# Side-chain swaps in a minibinder against a DUF6894 protein

The target was a DUF6894 domain-containing protein from Rhizobiaceae, and the sequence used may represent a single domain of it.

Target sequence: MASFHFKISDGREGETSIEAANAHEAVNEGLNALALFACRRFPPPDNITITVSDEQRRKVATLKFKFEIDYAAGVAV

The modelled site lay where strands met a helix. The target's strands contributed F6, I8, the run from E13 to E19, and I50. The helical side contributed E25, E29, G30, N32, A33, L36, F37 and R40, and loops added the charged D10, R12 and R41.

The binder was a helical minibinder of 74 residues, starting from this sequence: MDWSIELKIALESTKLEKIYKESGSVTKKEYSKFKMEFSELFGKVEASEMSEEDKKELRSMLDSMEKLLEKMVQ

Computed backbone of the complex, before any changes:
Amino acid sequence: MASFHFKISDGREGETSIEAANAHEAVNEGLNALALFACRRFPPPDNITITVSDEQRRKVATLKFKFEIDYAAGVAV
Amino acid sequence: MDWSIELKIALESTKLEKIYKESGSVTKKEYSKFKMEFSELFGKVEASEMSEEDKKELRSMLDSMEKLLEKMVQ
């Protein structure tokens, strides 16, 4: 098990860490957390970024979520 | 850090769901670790500066996670 650092940004910031067996598992945990985070609020934030780093603060992955609503012409919103 | 608590809860939730899906049970050591972490997260939620609506949502998530954990000790 190794510690991985997760940093989230969507106009506000947060950082935490978890233990995972390897970088692949850490990325999968981050992807699942990103999905859960995006679904907590309606509508979701336009952009969410989670940066995953190893214990040496070397970047493992950047996970990005982008949300858009393109309303049809003439729809009252 | 406003999002740190929410991010930690999300990450712990996904770990718990994976254990449930893959094995359906936790060891005594895993159970104790999750219980301690959930207790700490409950405390952090209550001490935080987030709105009461956000606290209510996070409490609900933590409650659901505890219920799932309890299913896995049997």

All structures and binding effects described here were computed, and none was measured. Each mutant was made from the best design so far, called the reference, and compared with it. The first reference was the starting design, which could not be placed reliably on the target.

## 1. L11R

L11R was predicted to bind more weakly than the reference. The swap replaced a hydrophobic side chain in binder helix 1 with a long, positively charged one. Neither design had a dependable pose, so contacts could not explain the loss, although giving up nonpolar surface was a plausible cause. The binder kept L11.

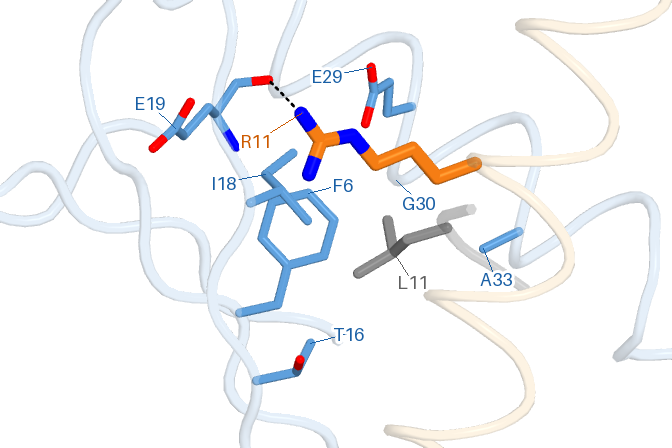
Binder swap L11R near target F6, I18, E29 and A33, with the old side chain in gray, the new one in orange and target residues in blue. Dashes in these pictures mark polar contacts in a single prediction; the discussion ignores those that don't recur across predictions.

## 2. L7Q

Computed scoring of L7Q against the target placed it below the reference. Glutamine is close to leucine in size, so the main change at this helix 1 position was a polar amide in place of a hydrocarbon tip. The placement was uncertain before and after, and a preference for a nonpolar residue could only be inferred. L7 stayed.

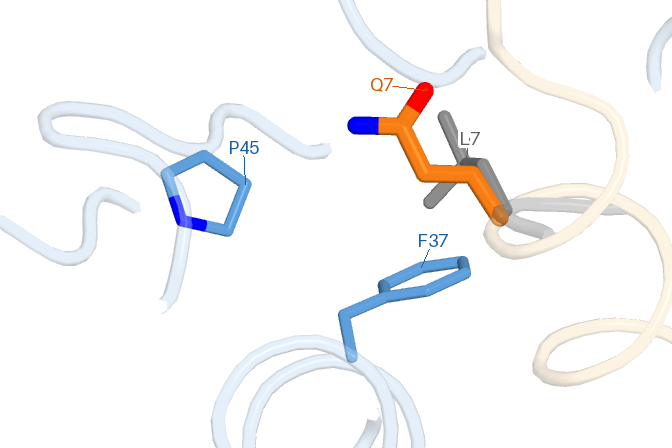
Binder swap L7Q with target F37 and P45, the old binder superposed on the new pose.

## 3. M1F

With M1F, the predicted affinity of the binder for the target stayed about where it was. An aromatic ring replaced the flexible methionine in the binder's N-terminal loop, and the binder still found no settled position on the target. The swap was not carried forward.

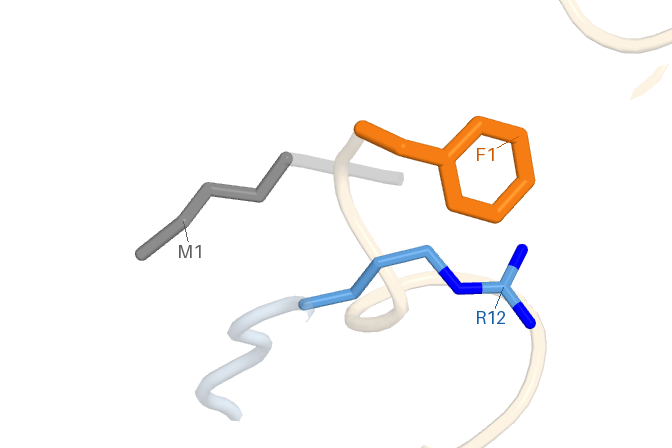
Binder swap M1F with target R12, the old binder overlaid on the new pose.

## 4. S4I

S4I left modelled target engagement comparable to that of the reference. A small hydroxyl side chain early in binder helix 1 became a branched hydrophobic one. The added nonpolar surface did not resolve how the binder sat, so there were no trustworthy contacts to compare. S4 was retained.

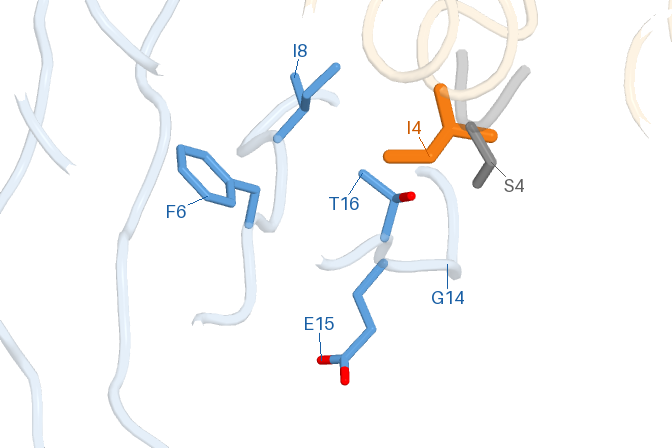
Binder swap S4I beside target F6, I8, G14, E15 and T16.

## 5. E6V

Against the reference, E6V was predicted to be roughly equivalent. It removed a negative charge from binder helix 1 and left a short, nonpolar branch. With both poses in doubt, the tie said little about what the glutamate might contribute to a well-formed interface. The reference was unchanged.

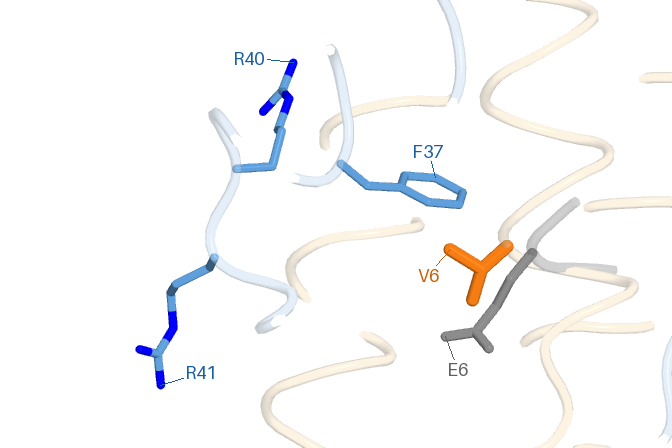
Binder swap E6V with target F37, R40 and R41.

## 6. E6D

The calculations placed E6D about level with the reference. Aspartate preserved the charge at binder position 6 while shortening its reach by one carbon, and the docking again remained unclear. Neither removing nor shortening the acid had made an evident difference in this background, and E6 stayed.

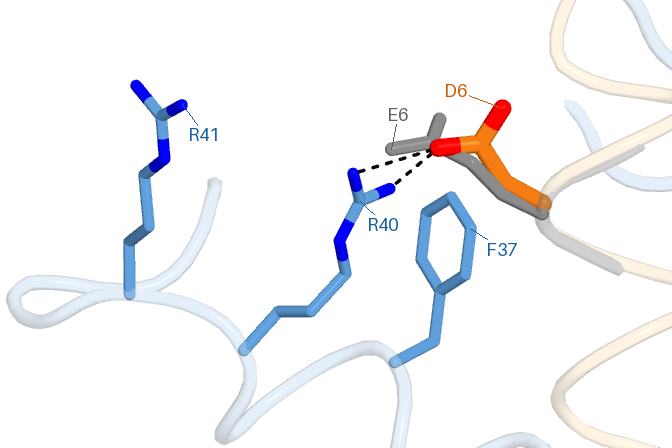
Binder swap E6D with target F37, R40 and R41.

## 7. A10L

With A10L, the predicted affinity rose sharply. The alanine version had lacked a reliable pose, whereas the mutant took up a defined one, with L10 of binder helix 1 resting against A33, L36, F37 and R40 on the target helix.

Three of those residues are nonpolar, and arginine offers a hydrocarbon stem beneath its charged tip. Leucine probably reached into a patch that alanine's methyl group was too short to fill, giving the helix an anchor. The A10L mutant became the reference.

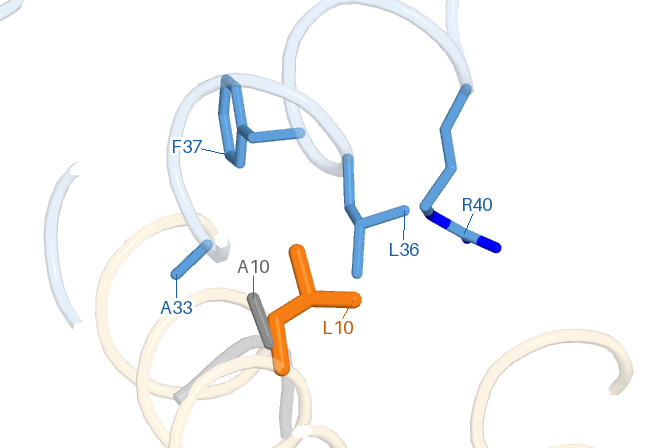
Binder swap A10L among target A33, L36, F37 and R40.

## 8. M61Q

Predicted target engagement with M61Q was comparable to that of the reference. M61, in binder helix 3, only grazed target R40, and glutamine did the same. So marginal a contact seemed able to accept either a nonpolar or a polar side chain of similar length. M61 was kept.

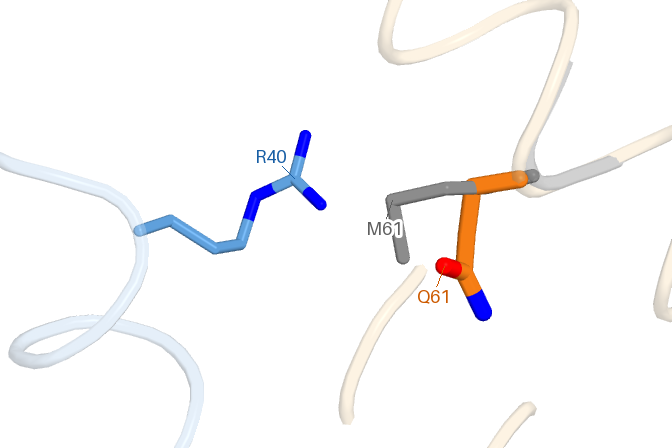
Binder swap M61Q next to target R40.

## 9. K8E

K8E came out weaker than the reference in the prediction. K8, in binder helix 1, had lain against target T16 and hydrogen-bonded to the backbone of target S17. With glutamate there, the binder could no longer be positioned with confidence.

Lysine's amine can donate a hydrogen bond to a backbone carbonyl, which a carboxylate cannot do. The reversed charge may also have suited this stretch of the target poorly, since it carries E15 and E19. The swap was dropped.

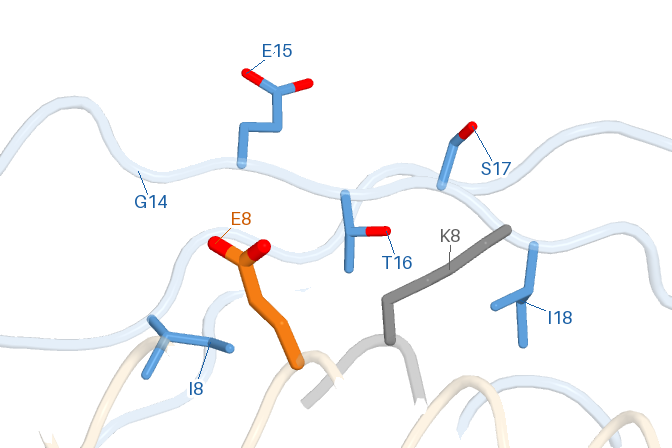
Binder swap K8E alongside target I8 and the stretch from G14 to I18.

## 10. K8I

Computed scoring put K8I below the reference. The isoleucine maintained contact with target T16 and added target I8 and G14, but the hydrogen bond to the S17 backbone was gone. Its neighbours shifted as well. Binder W3 left target I8 and picked up R41 and I48, binder S4 moved from target G14 to I8, and binder L7 lost target I50.

The extra packing apparently did not make up for the missing hydrogen bond and the rearrangement around it. The binder kept K8.

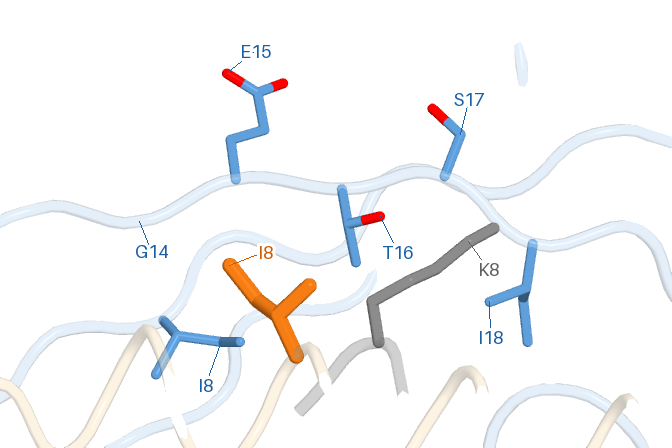
Binder swap K8I with target I8, G14, T16 and S17 among the residues shown.

## 11. E40K

With E40K, the expected affinity for the target rose. This position in binder helix 2 made no lasting contact with the target as either glutamate or lysine. Elsewhere, binder D2 came against target R12, and binder S4 gained a hydrogen bond to the backbone of target G14. Binder L11 lost its contact with target F6, and binder T14 lost its hydrogen bond to target E29.

These mixed changes did not explain the gain. An indirect effect of the charge reversal, on the binder's own helices or on its approach to a site with several acidic residues, was possible. E40K joined A10L in the reference.

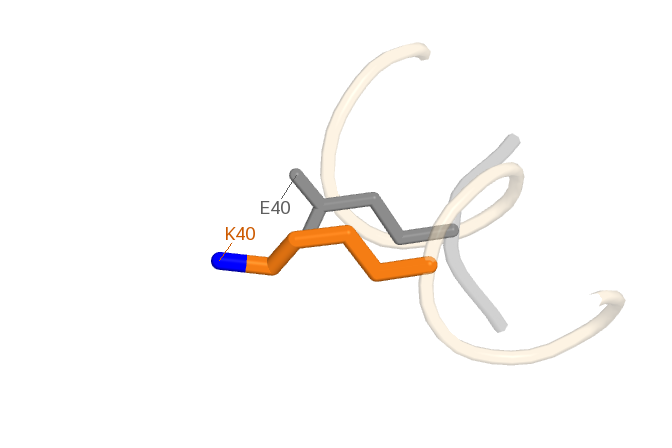
Binder swap E40K, with no target residue near enough to be drawn.

## 12. L10F

L10F greatly reduced modelled target engagement relative to the reference. Binder L10 had been seated against target L36, F37 and R40, and the phenylalanine mutant had no dependable pose at all.

Hydrophobicity alone was evidently not enough. Read together with the earlier alanine, the result suggested a close steric fit, in which a methyl group was too small and a rigid ring too bulky or too flat. L10 stayed.

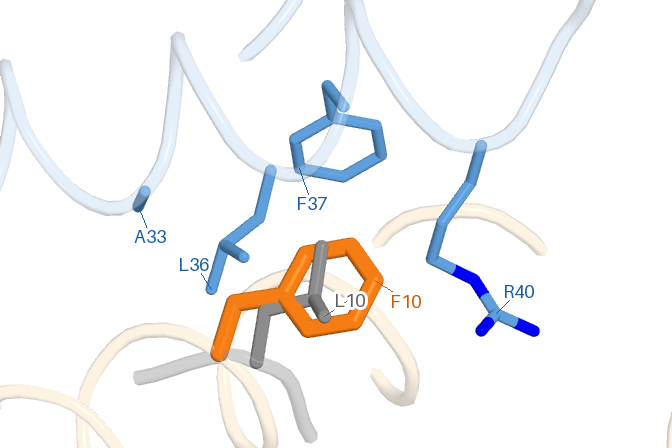
Binder swap L10F among target A33, L36, F37 and R40.

## 13. W3V

W3V was predicted to bind more strongly than the reference. W3, at the start of binder helix 1, had touched target I8, S9, D10, F37, P45 and I48, and its backbone had hydrogen-bonded to D10. Valine covered a smaller patch made of target I8, R12 and F37.

Further along the helix, binder L7 gained target T16 and binder L11 regained target F6. The hydrogen bond from binder S4 moved from the backbone of target G14 to that of E15. Binder D2 lost its contact with target R12, but also moved clear of the like-charged target D10. Removing the large indole may have let the helix settle against the strands while easing that repulsion. W3V was carried forward.

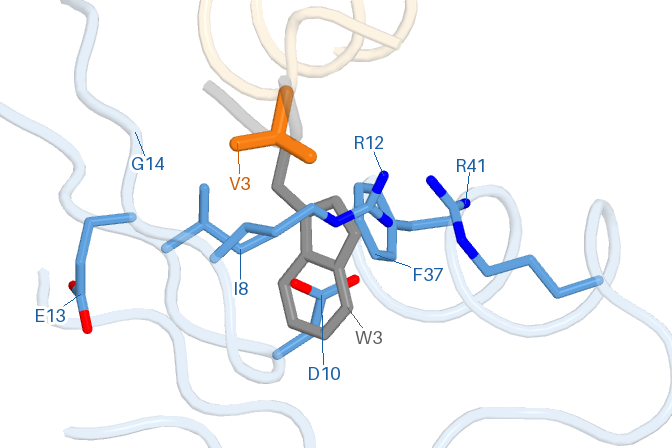
Binder swap W3V with target I8, D10, R12 and F37 among the residues shown.

## 14. V3Y

The calculations placed V3Y above the reference. Tyrosine held on to valine's contacts with target I8, R12 and F37, extended to D10 and E13, and formed a hydrogen bond with D10. Binder L7 also gained target F6, and target R40 came against E57 of binder helix 3 while losing contact with binder L10.

Size alone could not account for the order at this position, since valine had beaten tryptophan and tyrosine had beaten valine. A single ring probably fitted where the broader indole had been awkward, with a hydroxyl that suited the polar loop. The reference now carried Y3, L10 and K40.

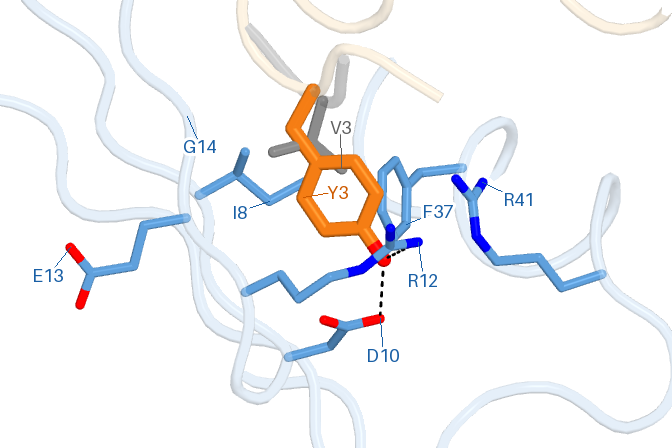
Binder swap V3Y with target I8, D10, R12, E13 and F37 among the residues shown.

## 15. E12D

With E12D, the predicted affinity fell steeply. E12, in binder helix 1, had only brushed target I18, and aspartate made no persistent contact. Binder K15 lost its packing against target E29, while binder T14 gained packing there. Binder L7 picked up target E15, and binder Y3 formed a backbone-to-backbone hydrogen bond with target E13.

The contacts did not account for so large a loss. Aspartate is a poorer helix former than glutamate, so it may have unsettled the helix that carried most of the interface. E12 was retained.

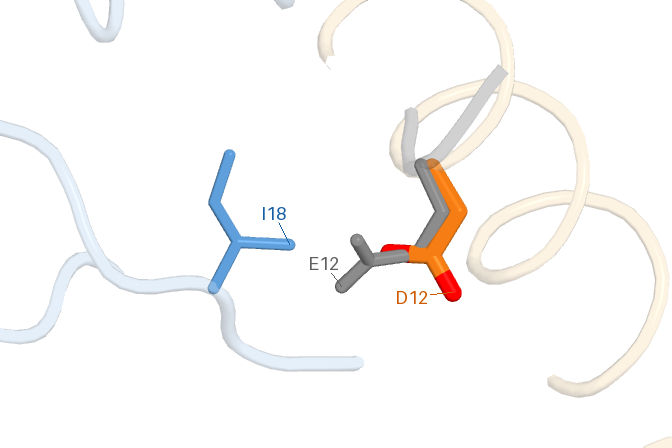
Binder swap E12D near target I18.

## 16. K8D

K8D reduced computed target engagement relative to the reference. Aspartate hydrogen-bonded to target T16, but gave up lysine's packing on that residue and its bond to the S17 backbone. Binder L7 also lost target F6, binder L10 lost target A33, and binder K15 lost its hydrogen bond to the backbone of target E19.

Glutamate, isoleucine and aspartate had all fallen short at binder position 8. None combines lysine's long stem with a hydrogen-bond donor at the tip, which offered a likely common explanation. K8 stayed.

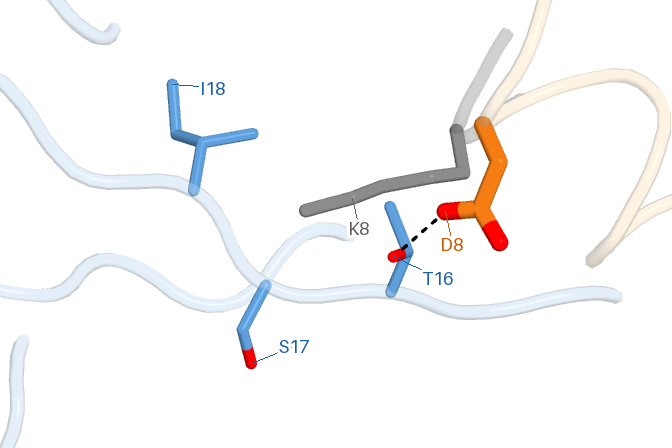
Binder swap K8D beside target T16, S17 and I18.

## The final design

The best design was mutant 14, which differed from the start by A10L, E40K and W3Y, the last reached by way of valine. It was predicted to bind far better than the starting design, and its interface was modelled with confidence.

Final sequence: MDYSIELKILLESTKLEKIYKESGSVTKKEYSKFKMEFSKLFGKVEASEMSEEDKKELRSMLDSMEKLLEKMVQ

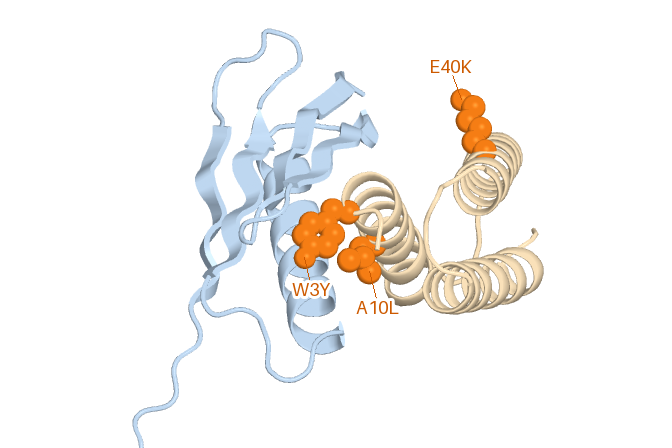
The whole final complex, with the target in pale blue, the binder in pale orange and the side chains that differ from the start as orange spheres.

## What the target wanted from a binder

The predictions favored one binder helix laid between the target's strands and helix, with leucines along the middle of the interface. The clearest preference was for leucine at binder position 10, against target A33, L36 and F37, where both alanine and phenylalanine did far worse. Binder L7 covered target F6, I8 and T16, and binder L11 covered target F6, I18, E29 and A33. Polar replacements for these two were disfavored, though they were tried before a reliable pose existed.

Around that core, the predictions favored side chains that could both pack and hydrogen-bond. Tyrosine did best at binder position 3, touching target I8 and F37 while bonding to D10. Lysine did best at position 8, crossing target T16 to reach the S17 backbone.

Other polar contacts lined the final interface. Binder S4 and K15 bonded to the target backbone at E15 and E19, and binder T14 bonded to target E29. Salt bridges joined binder E6 to target R40 and R41, binder E57 to target R40, and binder K33 to target E19. The individual value of these contacts was not tested in the final pose.

The swaps to avoid, by these predictions, were a smaller or aromatic residue at binder position 10, tryptophan at 3, and an acid or isoleucine at 8. Positions with little or no target contact also mattered: the predictions favored lysine over glutamate at binder position 40 and, by a wide margin, glutamate over aspartate at 12.